# Substitutions in a minibinder directed at ribosomal protein uL24

The target was large ribosomal subunit protein uL24 from Latilactobacillus sakei subsp. sakei.

Target sequence: MFVKTGDKVKVISGKDKGKEGTIIKAMPKEGRVVVEGINTIKKHVKPNAQNPNGGIVDTEASIDASNVMLIDPSNNEATRVGYKVVDGKKVRVSKKTGESIDK

Starting minibinder sequence: GLSEDDQIRLRILERMARKYKKAKEEDKKDRAEVLLSQMEEVAYEAEDPKEVLEELIEEYPELKEEIEKIIKRLQ

The predicted pose of the binder on its target:
């Protein structure tokens, strides 16, 4: 998928448009991502080790991966992602610079 | 037919195609270009990109020209 866990992304569509964050979970089979600080919802949780009494916690819900663009770590600019094959493996490249994003 | 993984990719592409149509209807040219680029990237990861994209054309015949351009770039 054009983004993956650990990428810095910019939200380009939806209610969180203009915000930036790091992907904490990529969901390629759903085409969705969870981004830190984005699409925060309140969730009732049952008692568990982290919340012995349960209650309401803030958590990030997933958003459609198409609503974000990768922020290229080399220049901190949002970019479209392309691919090239290096040593028989697909690697991501910035369509703006042509440079590899994956290293 | 399509593999199970490519059936999943087709569902993602169908969702992107709907967003593309909406962006075009709202005259959001930059959004539409990003969506086409993202669709190409999803299709590039497919086991059979041409077959997946031809199935997408069957669902969205009004996007035939755009999708055929993606097919040509991936060949």
């Amino acid at each position: 998928m054009f983004v993956k866990t650990g990428d810095k992304v910019k939200v380009i569509s939806g209610k969180d448009k203009g915000k930036e964050g790091t992907i904490i979970k990529a969901m390629p089979k759903e085409g969705r991502v969870v981004v830190e600080g984005i699409n925060t919802i309140k969730k009732h949780v049952k008692p568990n080790a982290q919340n012995p009494n349960g209650g309401i916690v803030d958590t990030e819900a997933s958003i459609d991966a198409s609503n974000v663009m990768l922020i290229d770590p080399s220049n901190n600019e949002a970019t479209r992602v392309g691919y090239k094959v290096v040593d028989g493996k697909k690697v991501r490249v910035s369509k703006k610079t042509g440079e590899s994003i994956d290293k | 037919g399509l593999s199970e993984d490519d059936q999943i990719r087709l569902r993602i592409l169908e969702r992107m195609a709907r967003k593309y149509k909406k962006a075009k209807e709202e005259d959001k040219k930059d959004r539409a270009e990003v969506l086409l680029s993202q669709m190409e990237e999803v299709a590039y990861e497919a086991e059979d990109p041409k077959e997946v994209l031809e199935e997408l054309i069957e669902e969205y015949p009004e996007l035939k020209e755009e999708i055929e351009k993606i097919i040509k770039r991936l060949q």

All structures and outcomes described here were computed, and none was measured in an experiment.

## D5Q+E40Q

The first candidate replaced two acidic binder residues with glutamine: D5 in helix 1, which formed a salt bridge with target K29, and E40 in helix 2, which formed one with target K95. The predicted effect on binding was strongly unfavorable, and the starting design remained the baseline. The binder could no longer be placed reliably on the target. Losing the attraction to one or both lysines was a plausible cause.

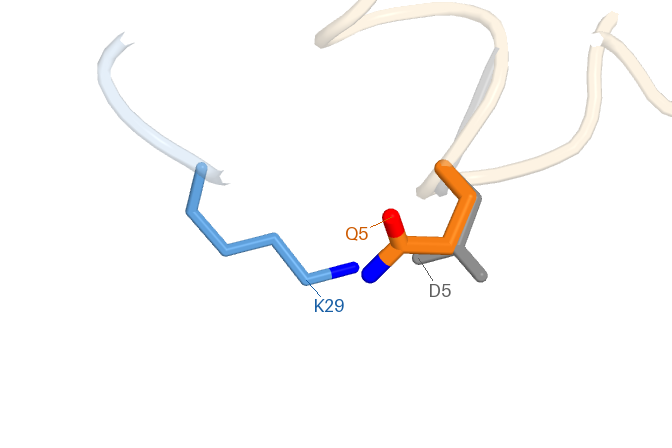
D5Q placed on the baseline pose near target K29, with the old side chain gray, the new one orange and the target blue, as in all close-ups. These views use one predicted model apiece and draw its polar contacts as dashes; the text follows the consensus of the predictions, so the two can differ.

## V34L

Binder V34, in helix 2, lay against target I12 and M69 and was changed to leucine. Predicted binding went down, and valine was kept. Leucine reached the same hydrophobic residues, so the contacts did not explain the loss. Its shape, branching farther from the backbone, may have suited this surface less well.

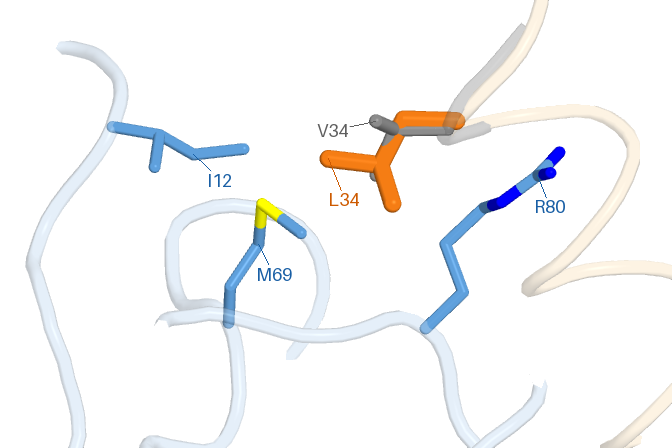
V34L beside target I12, M69 and R80.

## I12A+Q38N

This candidate shortened binder I12, which rested on target E30 and G31, and binder Q38, which touched target F2 and S66 and hydrogen-bonded to the backbone of V68. Relative to the baseline, the pair was predicted to disfavor complex formation heavily, and it was discarded. No dependable bound structure emerged. Alanine probably covered less of the target loop, and asparagine may have been too short to reach the backbone, but their effects could not be separated.

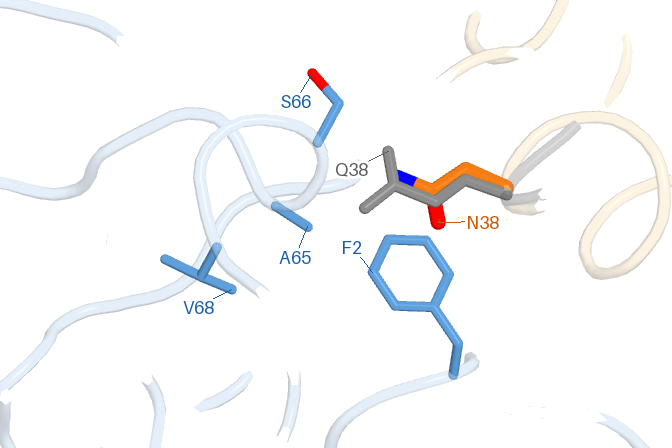
Q38N overlaid on the baseline pose, with target F2, A65, S66 and V68.

## V42I

Binder V42, a helix 2 residue in contact with target F2, became isoleucine. This substitution strengthened modelled binding and entered the baseline. I42 touched target M1 as well as F2, although binder M16 lost its contacts with target F2 and S66. The extra carbon probably allowed closer packing against the target's hydrophobic N-terminus.

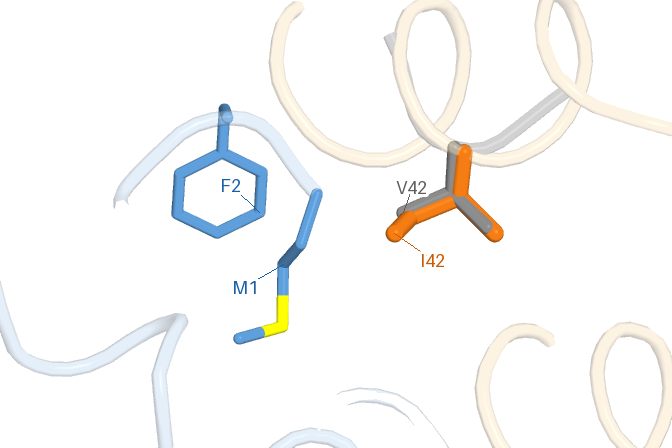
V42I beside target M1 and F2.

## Y44R+L63A

Binder Y44, which lay against target Y83 and K90 from helix 2, became arginine, while L63, a loop residue with no persistent target contact, became alanine. Introduced into the baseline, the pair produced a large predicted loss in binding and was rejected. The binder's placement became uncertain. Arginine may have sacrificed aromatic packing while bringing a positive charge near target K90, although L63A could also have disturbed the binder's fold.

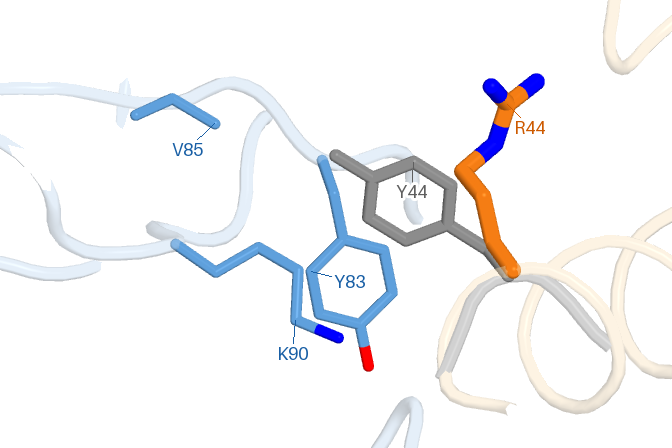
Y44R placed on the baseline pose, with target Y83, V85 and K90.

## E25K+Y44R

The same replacement of the tyrosine facing target Y83 and K90 was combined with a charge reversal at binder E25, a helix 1 residue without a steady partner on the target. The computed effect on binding was strongly unfavorable, and neither substitution was kept. Again the complex could not be modelled with confidence. Y44R, common to both candidates, became the likelier cause.

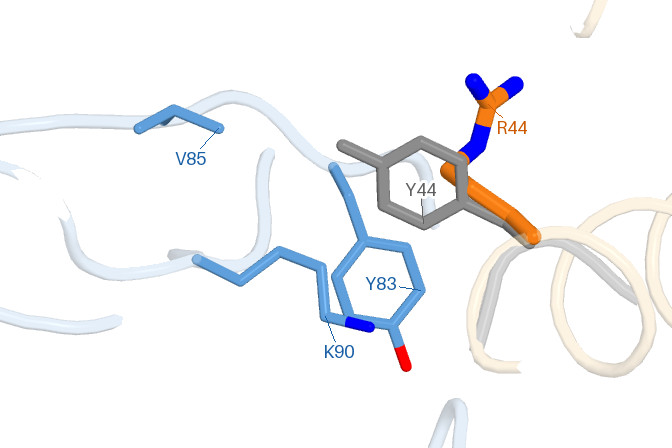
Y44R from this candidate, overlaid on the baseline pose near target Y83, V85 and K90.

## V34I+Y44R

Here Y44R, at the contact with target Y83 and K90, accompanied isoleucine in place of binder V34, which touched target M69 and R80 in the current baseline. Predicted binding fell sharply, and the baseline stood. No reliable binding mode was found. Three similar results with different companions implicated Y44R, though it was never tested alone, and said little about V34I.

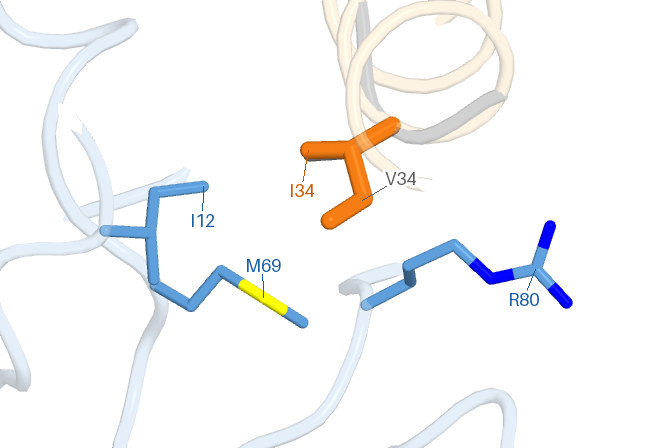
V34I placed on the baseline pose, with target I12, M69 and R80.

## R31K+E41D

Two charge-preserving substitutions were made in helix 2. Binder R31 had hydrogen-bonded to target N67 and the backbone of S66, and binder E41 had lain against target F2, V81 and Y83. Compared with the baseline, the pair was expected to disfavor complex formation greatly and was set aside. The new contacts could not be assigned. Charge alone was apparently insufficient: lysine lacks arginine's spread of hydrogen-bond donors, and aspartate offers less reach and packing surface than glutamate.

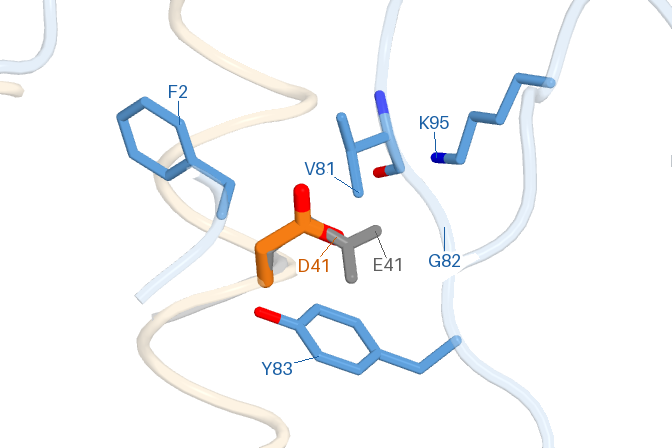
E41D overlaid on the baseline pose, with target F2, V81, G82, Y83 and K95.

## V34I+D48E

Binder V34, next to target M69 and R80, became isoleucine, and D48, a loop residue with no lasting target contact, became glutamate. Together they left predicted binding about as it was, and neither was adopted. I34 touched target I12 and M69, while E48 found no steady partner. Binder Y44 gained a backbone hydrogen bond to target K90, and binder E45 came to rest on target Y83. Isoleucine thus seemed tolerated where leucine had been costly, perhaps because it shares valine's β-branching.

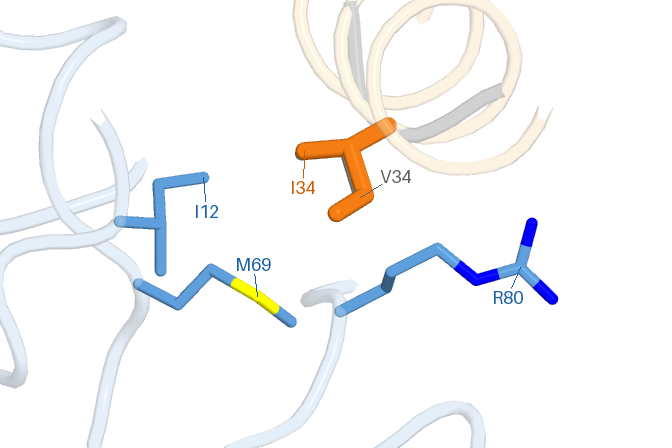
V34I beside target I12, M69 and R80.

## E41R+E45L

Arginine replaced binder E41, which faced target F2, V81 and Y83. Leucine replaced binder E45, which touched target M1 and hydrogen-bonded to its backbone and to target Y83. In the baseline, these substitutions produced a large loss in computed binding and were dropped. The bound arrangement was left unresolved. Leucine could not supply the side-chain hydrogen bonds, and a bulky cation may have suited the largely nonpolar patch poorly; either might have been responsible.

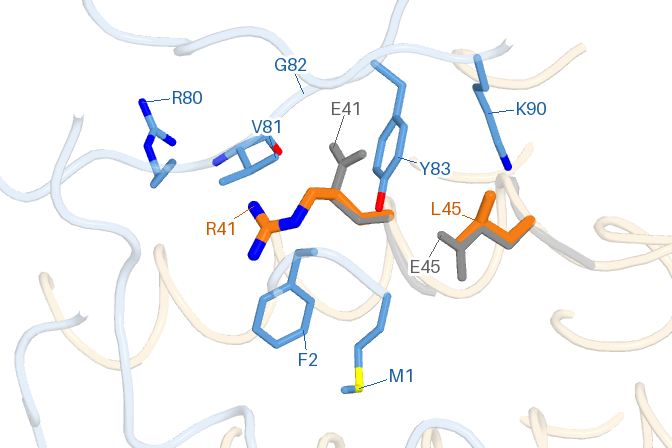
E41R+E45L placed on the baseline pose, with target residues including M1, F2, V81 and Y83.

## V34I+E41M

This candidate combined isoleucine at binder V34, beside target M69 and R80, with methionine at binder E41, beside target F2, V81 and Y83. The predicted effect on binding was favorable, and both were carried forward. I34 spanned target I12, M69 and R80, and M41 kept the glutamate's partners while adding target G82. Binder Y44 also gained a backbone hydrogen bond to target K90.

Since V34I and that hydrogen bond had appeared alongside D48E without benefit, E41M was the likelier contributor, although it was not isolated. Methionine has a flexible chain like glutamate's and could plausibly cover this patch without the cost of stripping water from a charge.

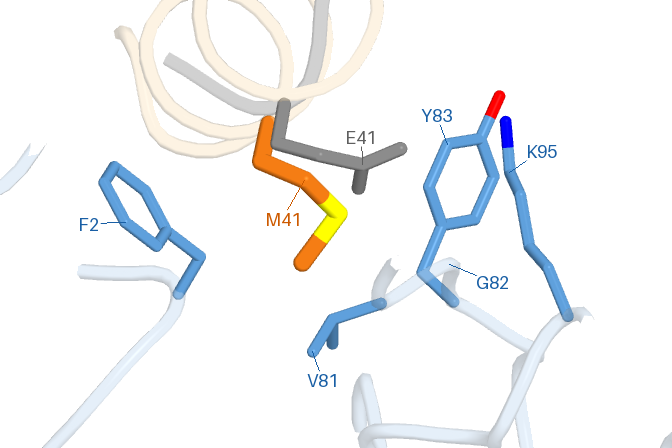
E41M among target F2, V81, G82, Y83 and K95.

## Q38L+I42L

Leucine replaced both binder Q38, which touched target F2 and S66 and bonded to the V68 backbone, and binder I42, which rested on target F2. Modelled binding dropped steeply, so the baseline was retained. The candidate had no trustworthy position on the target. L38 lacked the amide needed for the hydrogen bond, and L42 may have fitted the aromatic ring less well. Added hydrophobicity was evidently no general recipe around target F2.

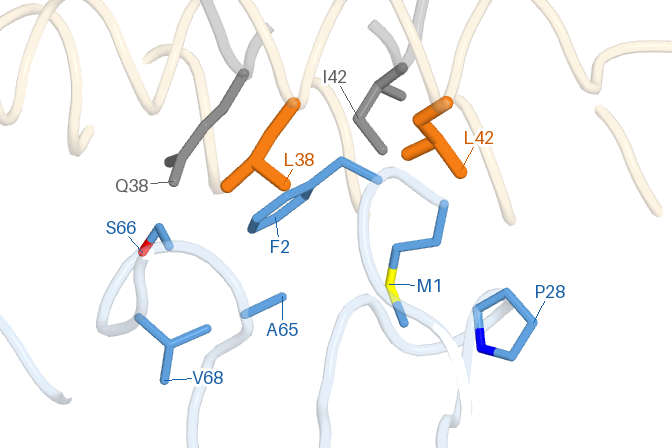
Q38L+I42L overlaid on the baseline pose, with target residues including M1, F2, S66 and V68.

## S37N+Y60F

Binder S37 in helix 2, by then hydrogen-bonded to the backbone of target V81, became asparagine, and Y60, a loop residue without a regular target contact, became phenylalanine. Relative to the baseline, the pair was predicted to favor complex formation, and both were adopted. N37 preserved the hydrogen bond and also lay against target R80, while F60 made no steady contact. The added packing offered the simplest explanation, but an indirect contribution from Y60F could not be excluded.

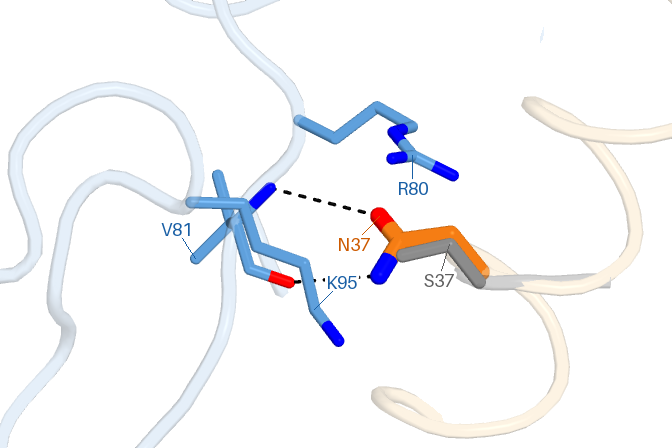
S37N beside target R80, V81 and K95.

## N37S+M41E

Two binder positions reverted to their starting residues: N37, which engaged target R80 and the V81 backbone, and M41, which covered target F2, V81, G82 and Y83. The reversions greatly weakened predicted binding and were rejected. S37 touched target R80 but lacked the hydrogen bond, E41 no longer reached target G82, and binder Y44 lost its backbone bond to target K90. The result supported the value of N37 and M41 together without apportioning it.

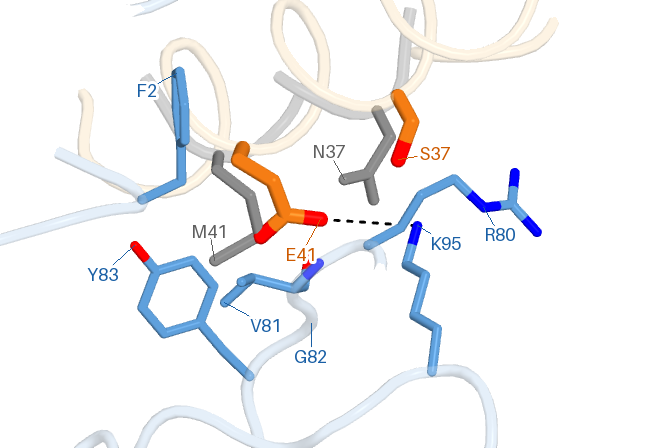
N37S+M41E with target F2, R80, V81, G82, Y83 and K95.

## Q38Y+Y44A

Tyrosine replaced binder Q38, the partner of target F2, S66 and V68, and alanine replaced binder Y44, the partner of target Y83 and K90. Introduced into the baseline, they produced a predicted loss in binding and were not kept. Y38 retained the glutamine's contacts, including the backbone hydrogen bond. A44 still touched target Y83 and kept the backbone bond to K90, but no longer packed against that lysine.

Elsewhere, binder M16 gained contact with target F2, binder R31 a hydrogen bond to target S66, and binder E33 a salt bridge with target R80. Binder K19 lost its bond to target S66, and binder E45 its packing against target M1. These scattered changes suggested that the interface had shifted into a poorer fit.

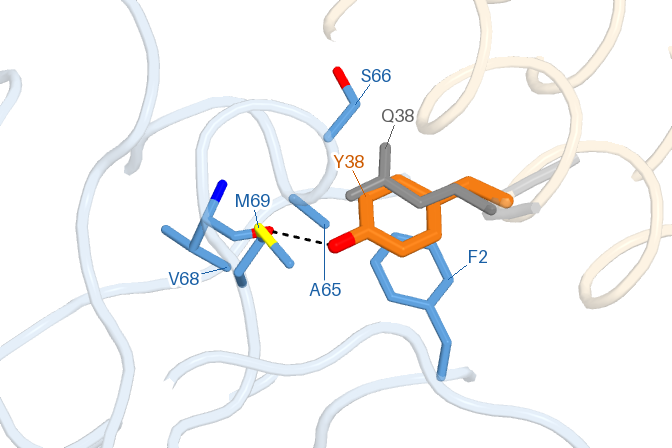
Q38Y among target F2, A65, S66, V68 and M69.

## I8T

Binder I8, which leaned on target K29 from helix 1, became threonine. Computed binding stayed about level, and the baseline kept isoleucine. T8 made the same contact, suggesting that a smaller, more polar β-branched residue was adequate beside this lysine.

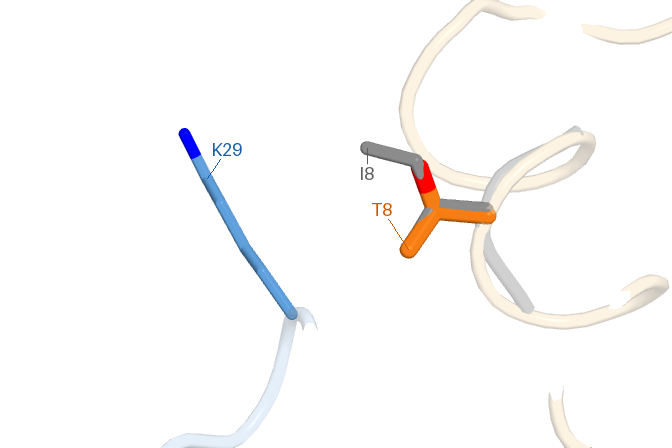
I8T beside target K29.

## M41E+I42V

The starting residues were restored at binder M41, which lay across target F2, V81, G82 and Y83, and at binder I42, which touched target F2. Against the baseline, the pair was predicted to disfavor complex formation strongly and was discarded. E41 lost target G82, and V42 had no steady target contact. New hydrogen bonds, from binder E41 to the target V81 backbone and from binder N37 to target K95, apparently could not compensate for the reduced nonpolar packing.

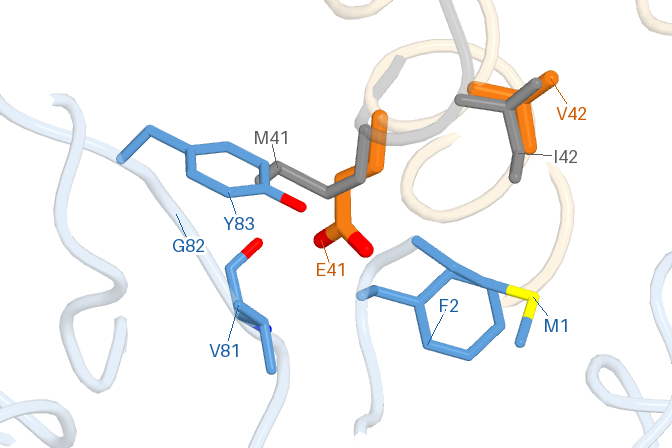
M41E+I42V with target M1, F2, V81, G82 and Y83.

## Q38Y

Binder Q38, which touched target F2 and S66 and bonded to the V68 backbone, was changed to tyrosine on its own. The substitution greatly weakened modelled binding, and glutamine stayed. Y38 kept the same partners, and binder M16 and R31 gained contacts with target S66, but binder I42 lost its hold on target F2. The larger ring may have crowded this region. The loss had been milder alongside Y44A, possibly because alanine left the helix more room to adjust.

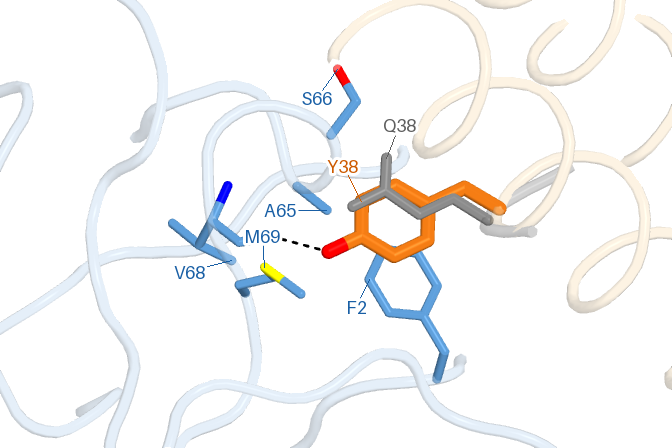
Q38Y as a single substitution, with target F2, A65, S66, V68 and M69.

## The final design and the target's preferences

The best design was the baseline established by S37N+Y60F. It carried V34I+S37N+E41M+V42I+Y60F, had a confidently modelled interface, and was predicted to bind far better than the starting design.

Final sequence: GLSEDDQIRLRILERMARKYKKAKEEDKKDRAEILLNQMEMIAYEAEDPKEVLEELIEEFPELKEEIEKIIKRLQ

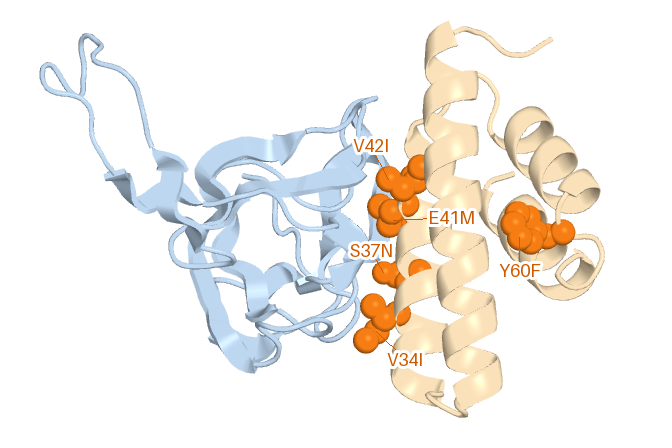
The whole final complex, with the target pale blue, the binder pale orange and the side chains that differ from the start as orange spheres.

The predictions favored a binder whose second helix laid well-fitted nonpolar side chains on the target surface around F2 and V81 to Y83. Methionine suited binder position 41 and isoleucine position 42, although only V42I showed its benefit as a single substitution. Position 34 accepted valine or isoleucine against target I12 and M69, and tyrosine at 44 provided packing against target Y83 and K90.

Around this patch, the favored design used polar side chains to reach the target backbone: binder R31 to target S66, N37 to V81, Q38 to V68 and E45 to M1. Every candidate that replaced Q38 had weaker predicted binding. In helix 1, binder I12 covered target E30 and G31, while position 8 tolerated threonine. Binder R15 and K19 formed salt bridges with target D64 but were never varied.

The predictions argued directly against leucine at binder position 34 and tyrosine at 38, and repeatedly, though only in combinations, against arginine at 44 and charged residues at 41. Paired substitutions also advised caution in neutralizing D5 and E40, shortening binder I12, or replacing R31 or E45. Overall, they favored close nonpolar packing around target F2 that left the neighboring backbone hydrogen bonds intact.